# Mutating a minibinder against dCTP deaminase

The target is dCTP deaminase from Hyphomicrobiales.

Target sequence: MILTDRDILDAIAEGSVAIEPPPPAEFYAPNGVDLRLDTRLTLYRDPAEDEDPVIDPAGPGYSFREAITRMADDIEIGEAGFVLDPGRLVLGWTLERVDLRPGARLAARVEGKSSLARIGLIVHLTAPTIHAGSTGRIQLEIINLGPRPIRLRAGMKVCQLILEQTLGVPQRGYGGQFAGQRAAG

Starting binder: NKNKTLMKIFAGLARYIYLVAASGDERSLLNAIDLLQERAEDGFFEDYKEELKEIARLLEKYMETKDEKVLEEIFDIIYRMYKRAEEAAQ

This is the structural model for those sequences.
């Protein structure tokens, strides 16, 4: 069952979920809460001329952190914003940390905002379920499939967090074998 | 130039669909289908409306069947869209 705005606030007060910084009251919709864009973006770059362009995620010794360092640069969105050209994909994060208490009967997911989707901005390509025990900022895969450049600004509303009550408490926490490779953040 | 912008968008679309299909996530596939239907109705894409609708239909088929040949059809369509925009940009 999807939590209402009141149910989300009750879950926060009870300690089943923490959202930090707390979203202002006007971010709450009947069945979700808006989250903002953090200052950090990861920009992909072309491989160097002498670099093997092939990424082998199944290969021995593969590390996502090492691969992303080689093929991408981290930037901070300045006061002028970052202009995302048509067809370009970047990684971003929510400003808010979202922590679901271990043992809570809750799961969460991210949905895009219809106003941004109408101009071609997609902010979640592989939006996995956020499970009980999950912590941290939510990574966003952001692509502009619209006809015009779109300016991203730190602190802009980019997605909606949807919380759902689960029938029970999951026995397994967040994280698979390869999903355990995490950047600080 | 509209056609150079279309080339960039179609290359980005191919990457987007590849990542969504590789995720195996049904919600992400549904979102991609909705996106394609919305882009098809935007006047900027009027010359590619039927292709975008066909890609959306094939994504539904892929979601139901998981047949890799359906993905190959999708990427063939995107490649032809890219090449058509490229030729028009010259």
């Amino acid at each position: 069952m999807i939590l209402t705005d009141r149910d989300i606030l009750d879950a926060i007060a009870e300690g089943s979920v923490a959202i930090e910084p707390p979203p202002p009251a006007e971010f709450y919709a009947p069945n979700g809460v808006d989250l903002r864009l953090d200052t950090r973006l990861t920009l992909y770059r072309d491989p160097a001329e002498d670099e093997d362009p092939v990424i082998d995620p199944a290969g021995p010794g593969y590390s996502f952190r090492e691969a992303i360092t080689r093929m991408a640069d981290d930037i901070e969105i300045g006061e002028a914003g970052f202009v995302l050209d048509p067809g370009r994909l970047v990684l971003g994060w929510t400003l808010e940390r979202v922590d679901l208490r271990p043992g809570a009967r809750l799961a969460a997911r991210v949905e895009g905002k219809s106003s941004l989707a109408r101009i071609g901005l997609i902010v979640h390509l592989t939006a996995p379920t956020i499970h009980a025990g999950s912590t941290g900022r939510i990574q966003l895969e952001i692509i502009n499939l619209g006809p015009r450049p779109i300016r991203l600004r730190a602190g802009m509303k980019v997605c909606q967090l949807i919380l759902e009550q689960t029938l029970g408490v999951p026995q397994r926490g967040y994280g698979g074998q390869f999903a355990g490779q995490r950047a600080a953040g | 130039n509209k056609n150079k912008t279309l080339m960039k968008i179609f290359a980005g679309l191919a990457r987007y669909i590849y990542l969504v299909a590789a995720s195996g996530d049904e919600r992400s596939l549904l979102n991609a289908i909705d996106l394609l239907q919305e882009r098809a109705e935007d006047g900027f894409f009027e010359d590619y409306k039927e292709e975008l609708k066909e890609i959306a239909r094939l994504l539904e088929k892929y979601m139901e069947t998981k047949d890799e040949k359906v993905l190959e059809e999708i990427f063939d369509i995107i490649y032809r869209m890219y090449k058509r925009a490229e030729e028009a940009a010259q």

All structures and binding effects described here were computed, not measured.

## 1. N31→H + R39→F + F44→V

Binder R39, on helix 2, hydrogen-bonded to the backbone of target R118. The binder's N31 grazed target E111 and H124, and its loop residue F44 rested on target P147. The variant ranked far worse than the start, with no reliable placement on the target. Losing the hydrogen bond or the ring against proline may have contributed.

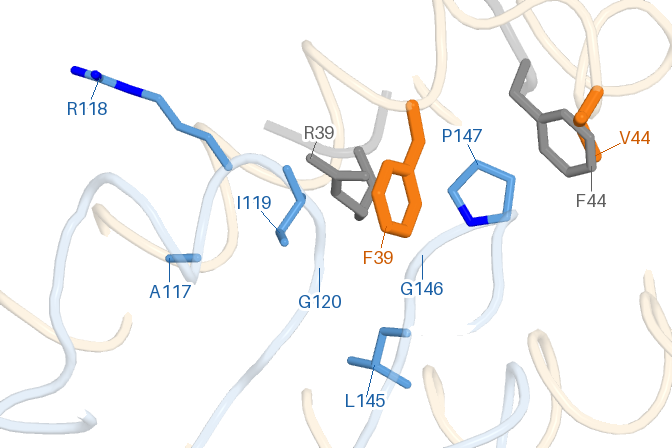
R39→F and F44→V near target R118 and P147, with old side chains gray, new ones orange and target residues blue. These views use one predicted model apiece and draw its polar contacts as dashes; only those that persist from model to model count as bonds in the text.

## 2. K8→Y + R27→V + R39→Y

Binder K8 brushed target P86 and G87, binder R27 lay against the like-charged target R109, and binder R39 made its backbone bond. Predicted binding was greatly reduced, and no trustworthy pose emerged. Any relief of charge repulsion was apparently outweighed.

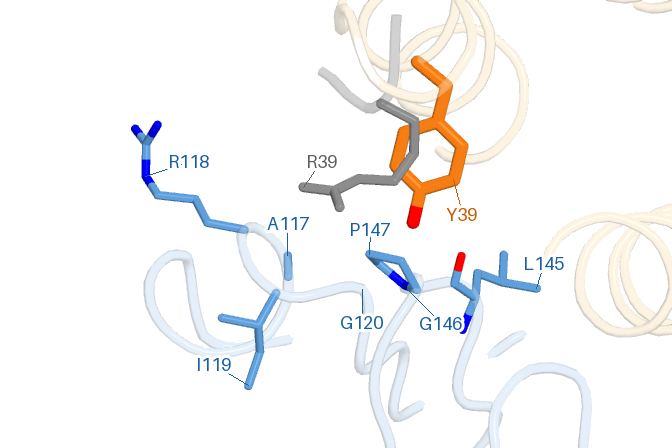
R39→Y beside target R118 and L145.

## 3. L19→M

On helix 1, binder L19 packed against target L125. The mutation was predicted to strengthen binding, making this the best design so far. Methionine kept that contact, while binder V20 lost its own with L125. A flexible, unbranched side chain may have fitted more comfortably, though the contacts did not explain the gain.

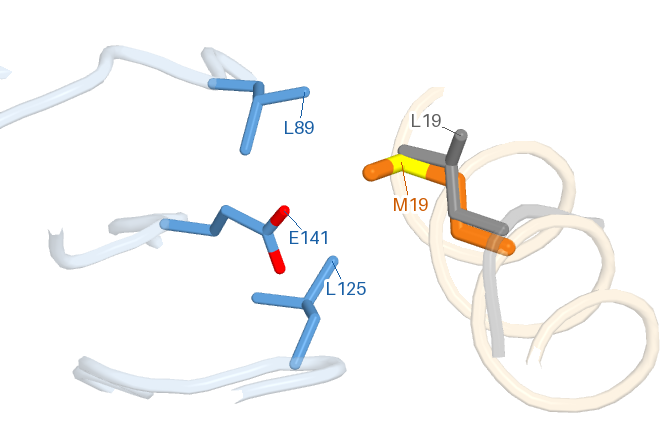
L19→M among target L89, L125 and E141.

## 4. S28→H

Binder S28, on helix 2, now only skimmed target L125 and T126. The variant came out far behind in the prediction and could not be placed with confidence. A rigid ring may have needed more room than serine's site offered.

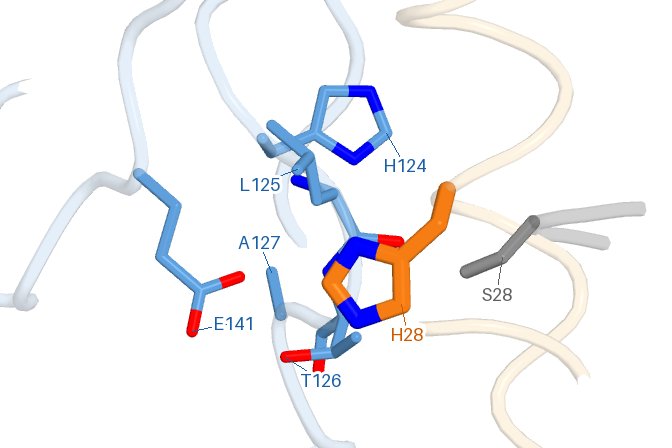
S28→H near target H124, L125 and T126, with the variant laid onto the earlier design's pose.

## 5. N1→S + R15→I + L35→F

Binder R15 leaned on target L89 and binder L35 on target I122, while the binder's N1 had no steady partner. Predicted binding was essentially unchanged, and the mutations were dropped. Phenylalanine added target G120 and L145, but isoleucine scarcely reached L89, so a gain and a loss may have cancelled.

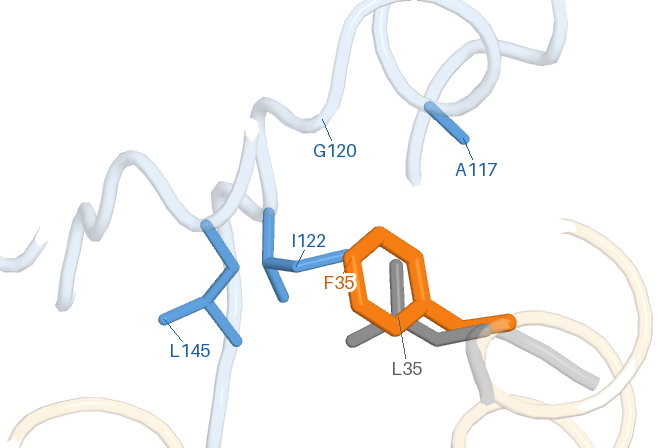
L35→F with target G120, I122 and L145.

## 6. K8→Y + R39→I + F45→V

Binder K8 lightly touched target P86 and G87, as binder F45 did target L145; binder R39 bonded to target R118. This combination ranked far worse, without a dependable pose. Isoleucine's side chain cannot donate a hydrogen bond, one plausible cause among three changes.

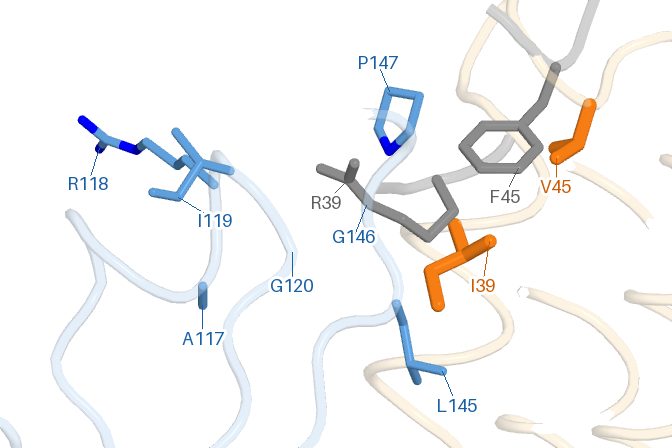
R39→I and F45→V near target R118, L145 and P147.

## 7. L30→R

Binder L30, on helix 2, made no lasting target contact. The variant ranked about level and was not kept. Arginine found no partner either. Elsewhere, binder Y18 met target P57 and binder N31 hydrogen-bonded to target H124, while binder R15 left target L89, apparently for no net benefit.

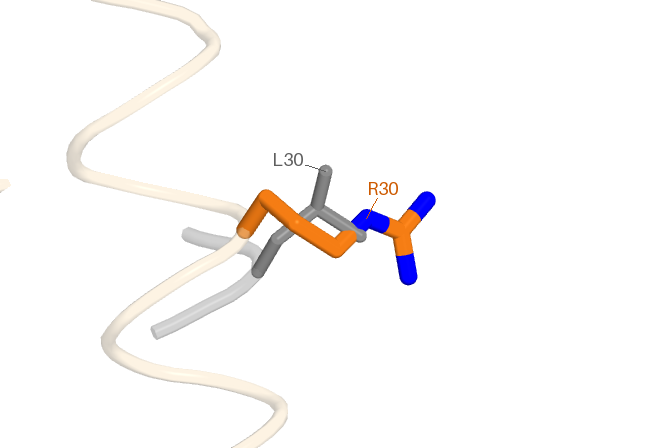
L30→R, with no target residue close enough to draw.

## 8. T5→L + L13→V + N31→L

Binder T5 sat against target P86. More faintly, binder L13 touched target L145, and binder N31 touched target E111 and H124. The mutations were predicted to weaken binding sharply. No reliable pose remained to show why, although valine's poor helix propensity or the loss of polar groups could have mattered.

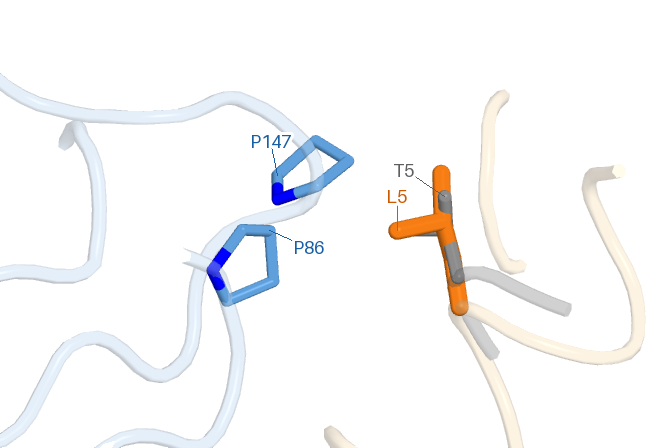
T5→L beside target P86 and P147.

## 9. R15→I + S23→A + S28→L

Binder R15 and S23 packed against target L89 and T126, respectively, and binder S28 grazed target L125 and T126. Predicted binding was reduced. Positions 15 and 23 lost steady contact, and the new leucine only brushed target H124 and L125, probably too little to compensate.

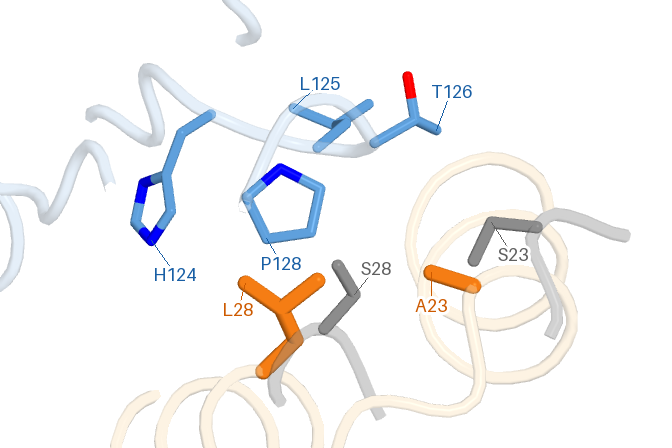
S28→L and S23→A near target H124, L125 and T126.

## 10. I9→F + E38→F + R39→Q

Binder I9 nestled against target P86 and L145, binder E38 skimmed target A117 and R118, and binder R39 held its backbone bond. The variant fell far behind in the prediction, lacking a credible pose. The rings may have crowded the interface, or glutamine may have been too short to replace arginine.

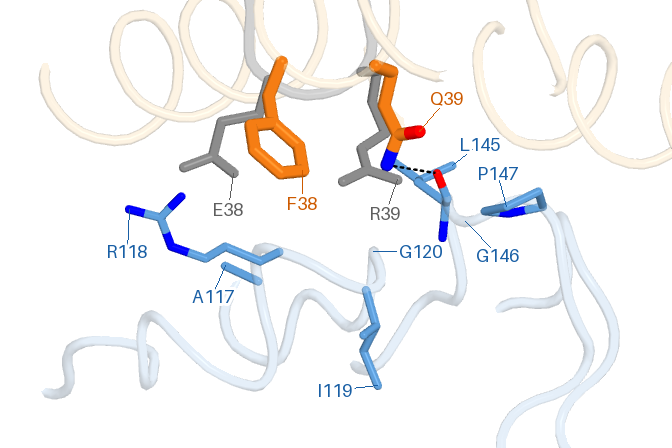
R39→Q and E38→F beside target A117 and R118.

## 11. K4→R + K8→A + I55→V

Of these binder residues, only K8 touched the target, lightly, at P86 and G87. The ranking hardly moved, and the mutations were left behind. Alanine kept those faint contacts, suggesting that lysine's charge mattered little, though binder I9 slipped off target L145.

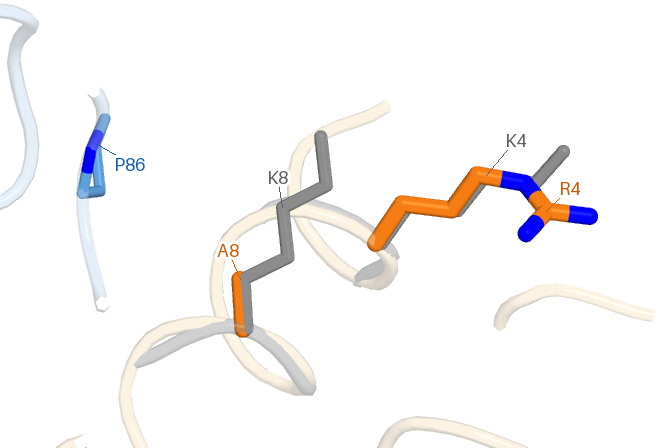
K8→A and K4→R with target P86, the old binder laid onto the new pose.

## 12. G12→A

Binder G12, on helix 1, just reached target G87, I143 and L145. The variant ranked worse. Alanine packed against G87 and I143, but binder I9 lost target L145 and binder Y16 lost target I122. Even a methyl group may have wedged the helix away from its other partners.

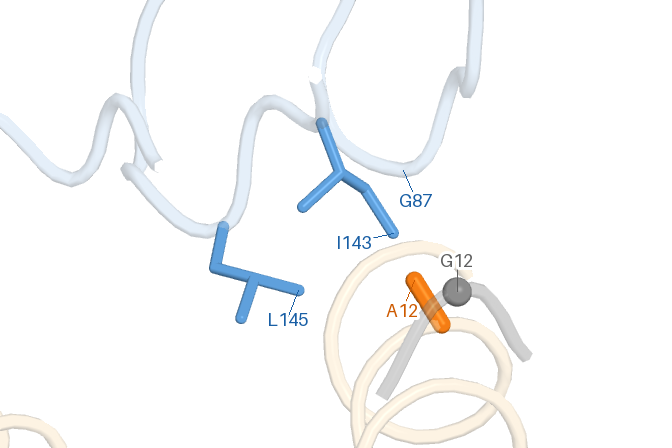
G12→A facing target G87, I143 and L145.

## 13. R27→H + N31→E + L35→V

Along binder helix 2, R27 lay against the positive target R109, N31 grazed target E111 and H124, and L35 met target I122. Predicted binding was greatly improved, and this became the best design so far, with L19→M retained.

Histidine stayed on R109 and valine on I122, while glutamate brushed target E111, G112 and V123. Binder S28 gained a hydrogen bond to target H124, and binder R39 added packing against target L145. The binder's Y16 and M19 left target L125, and its S23 left target T126. Mostly neutral histidine plausibly eased repulsion, and the smaller valine may have let the helix settle, but no mutation was tested alone.

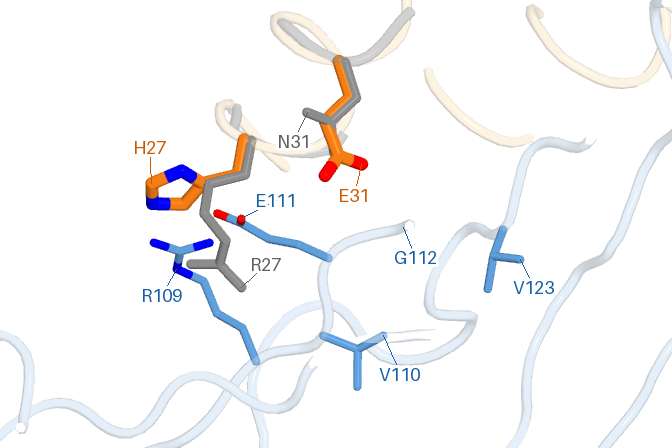
R27→H and N31→E near target R109 and E111, the old binder laid onto the new pose.

## 14. Y18→F + R39→F + E60→R

Binder R39 now engaged both target R118 and L145, whereas binder Y18 and E60 had no steady target partners. The variant ranked far worse. Phenylalanine packed against target G120 and L145 without the hydrogen bond, and binder L13, Y16 and M19 lost target L145, I143 and L89, respectively. Removing a polar anchor may have unsettled the neighboring helix.

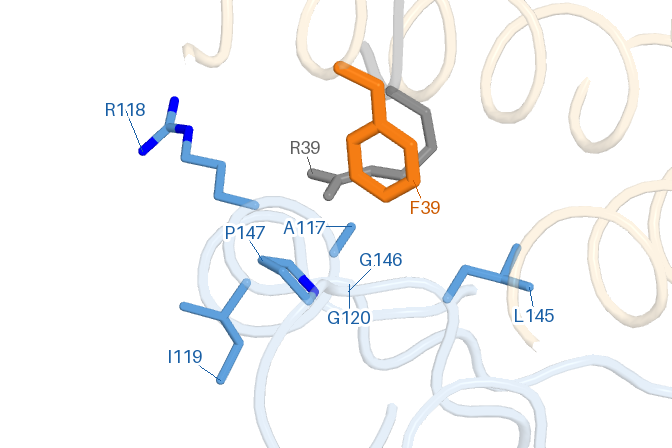
R39→F among target R118, G120 and L145.

## 15. G12→I

Binder G12 still sat lightly against target G87, I143 and L145. Isoleucine was predicted to weaken binding. It packed against target G87, L89 and I143, but binder S28 lost its bond to target H124. As with alanine, added bulk seemed to buy local contact at a cost elsewhere.

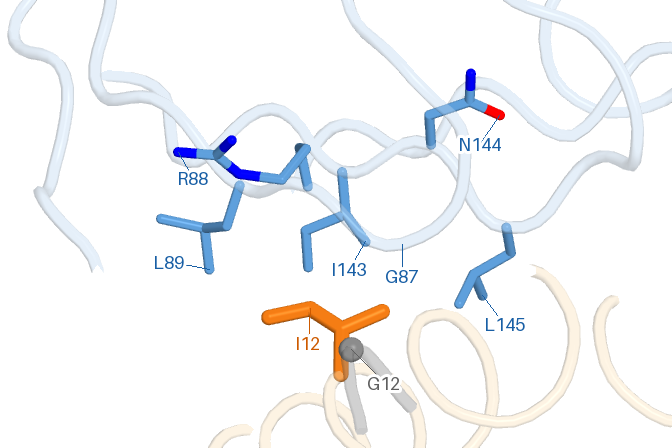
G12→I facing target G87, L89 and I143.

## 16. H27→W + E38→D + R39→M

Binder H27 rested on target R109, binder E38 on target R118, and binder R39 linked target R118 and L145. The variant came out behind in the prediction. Tryptophan shifted to target E111, the shorter aspartate lost contact, and methionine merely grazed L145. The hydrogen bonds from binder positions 28 and 39 both vanished, a likely part of the cost.

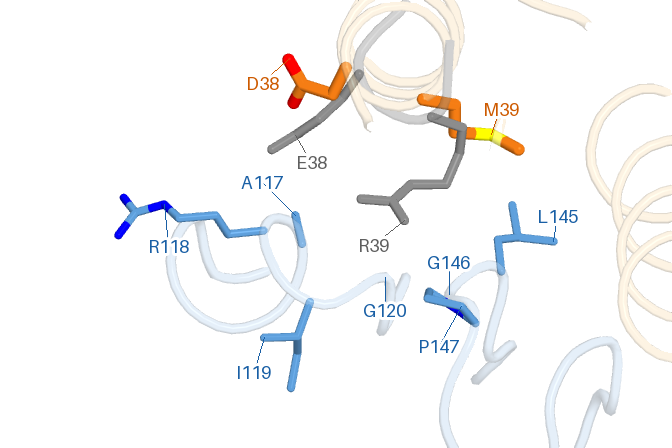
R39→M and E38→D near target R118 and L145.

## What this target wants from a binder

The best design overall was variant 13, carrying L19→M + R27→H + N31→E + L35→V. It ranked far better than the start, with a confidently predicted interface.

Final binder: NKNKTLMKIFAGLARYIYMVAASGDEHSLLEAIDVLQERAEDGFFEDYKEELKEIARLLEKYMETKDEKVLEEIFDIIYRMYKRAEEAAQ

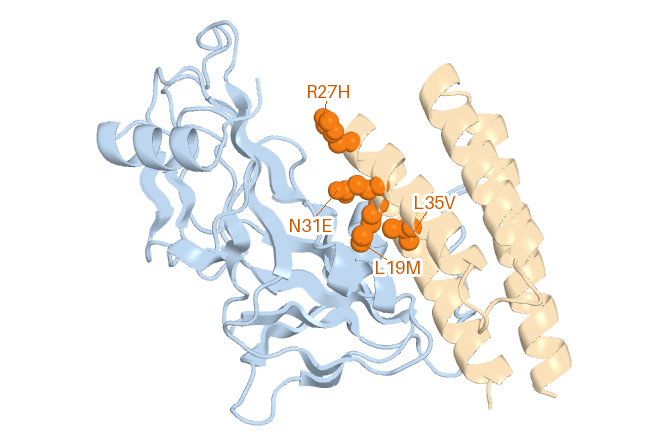
The final complex, with the target pale blue, the binder pale orange and side chains that differ from the start as orange spheres.

The predictions favor a largely hydrophobic face on binder helix 1: I9, L13 and Y16 around target L145, with Y16 also covering target I122 and I143. Flexible binder M19 suits target L89 and E141. Binder position 12 is best left as glycine, since both larger residues ranked worse.

On binder helix 2, they favor a small polar S28 bonding to target H124, a hydrophobic residue at 35 against target I122, and R39 reaching the backbone of target R118. Histidine at 27, beside target R109, is favored in combination with binder E31 and V35.

The things to avoid appear to be bulk at binder positions 12 and 28, possibly positive charge at 27, and replacing R39. Every variant lacking that arginine ranked worse or far worse, although each also carried other mutations.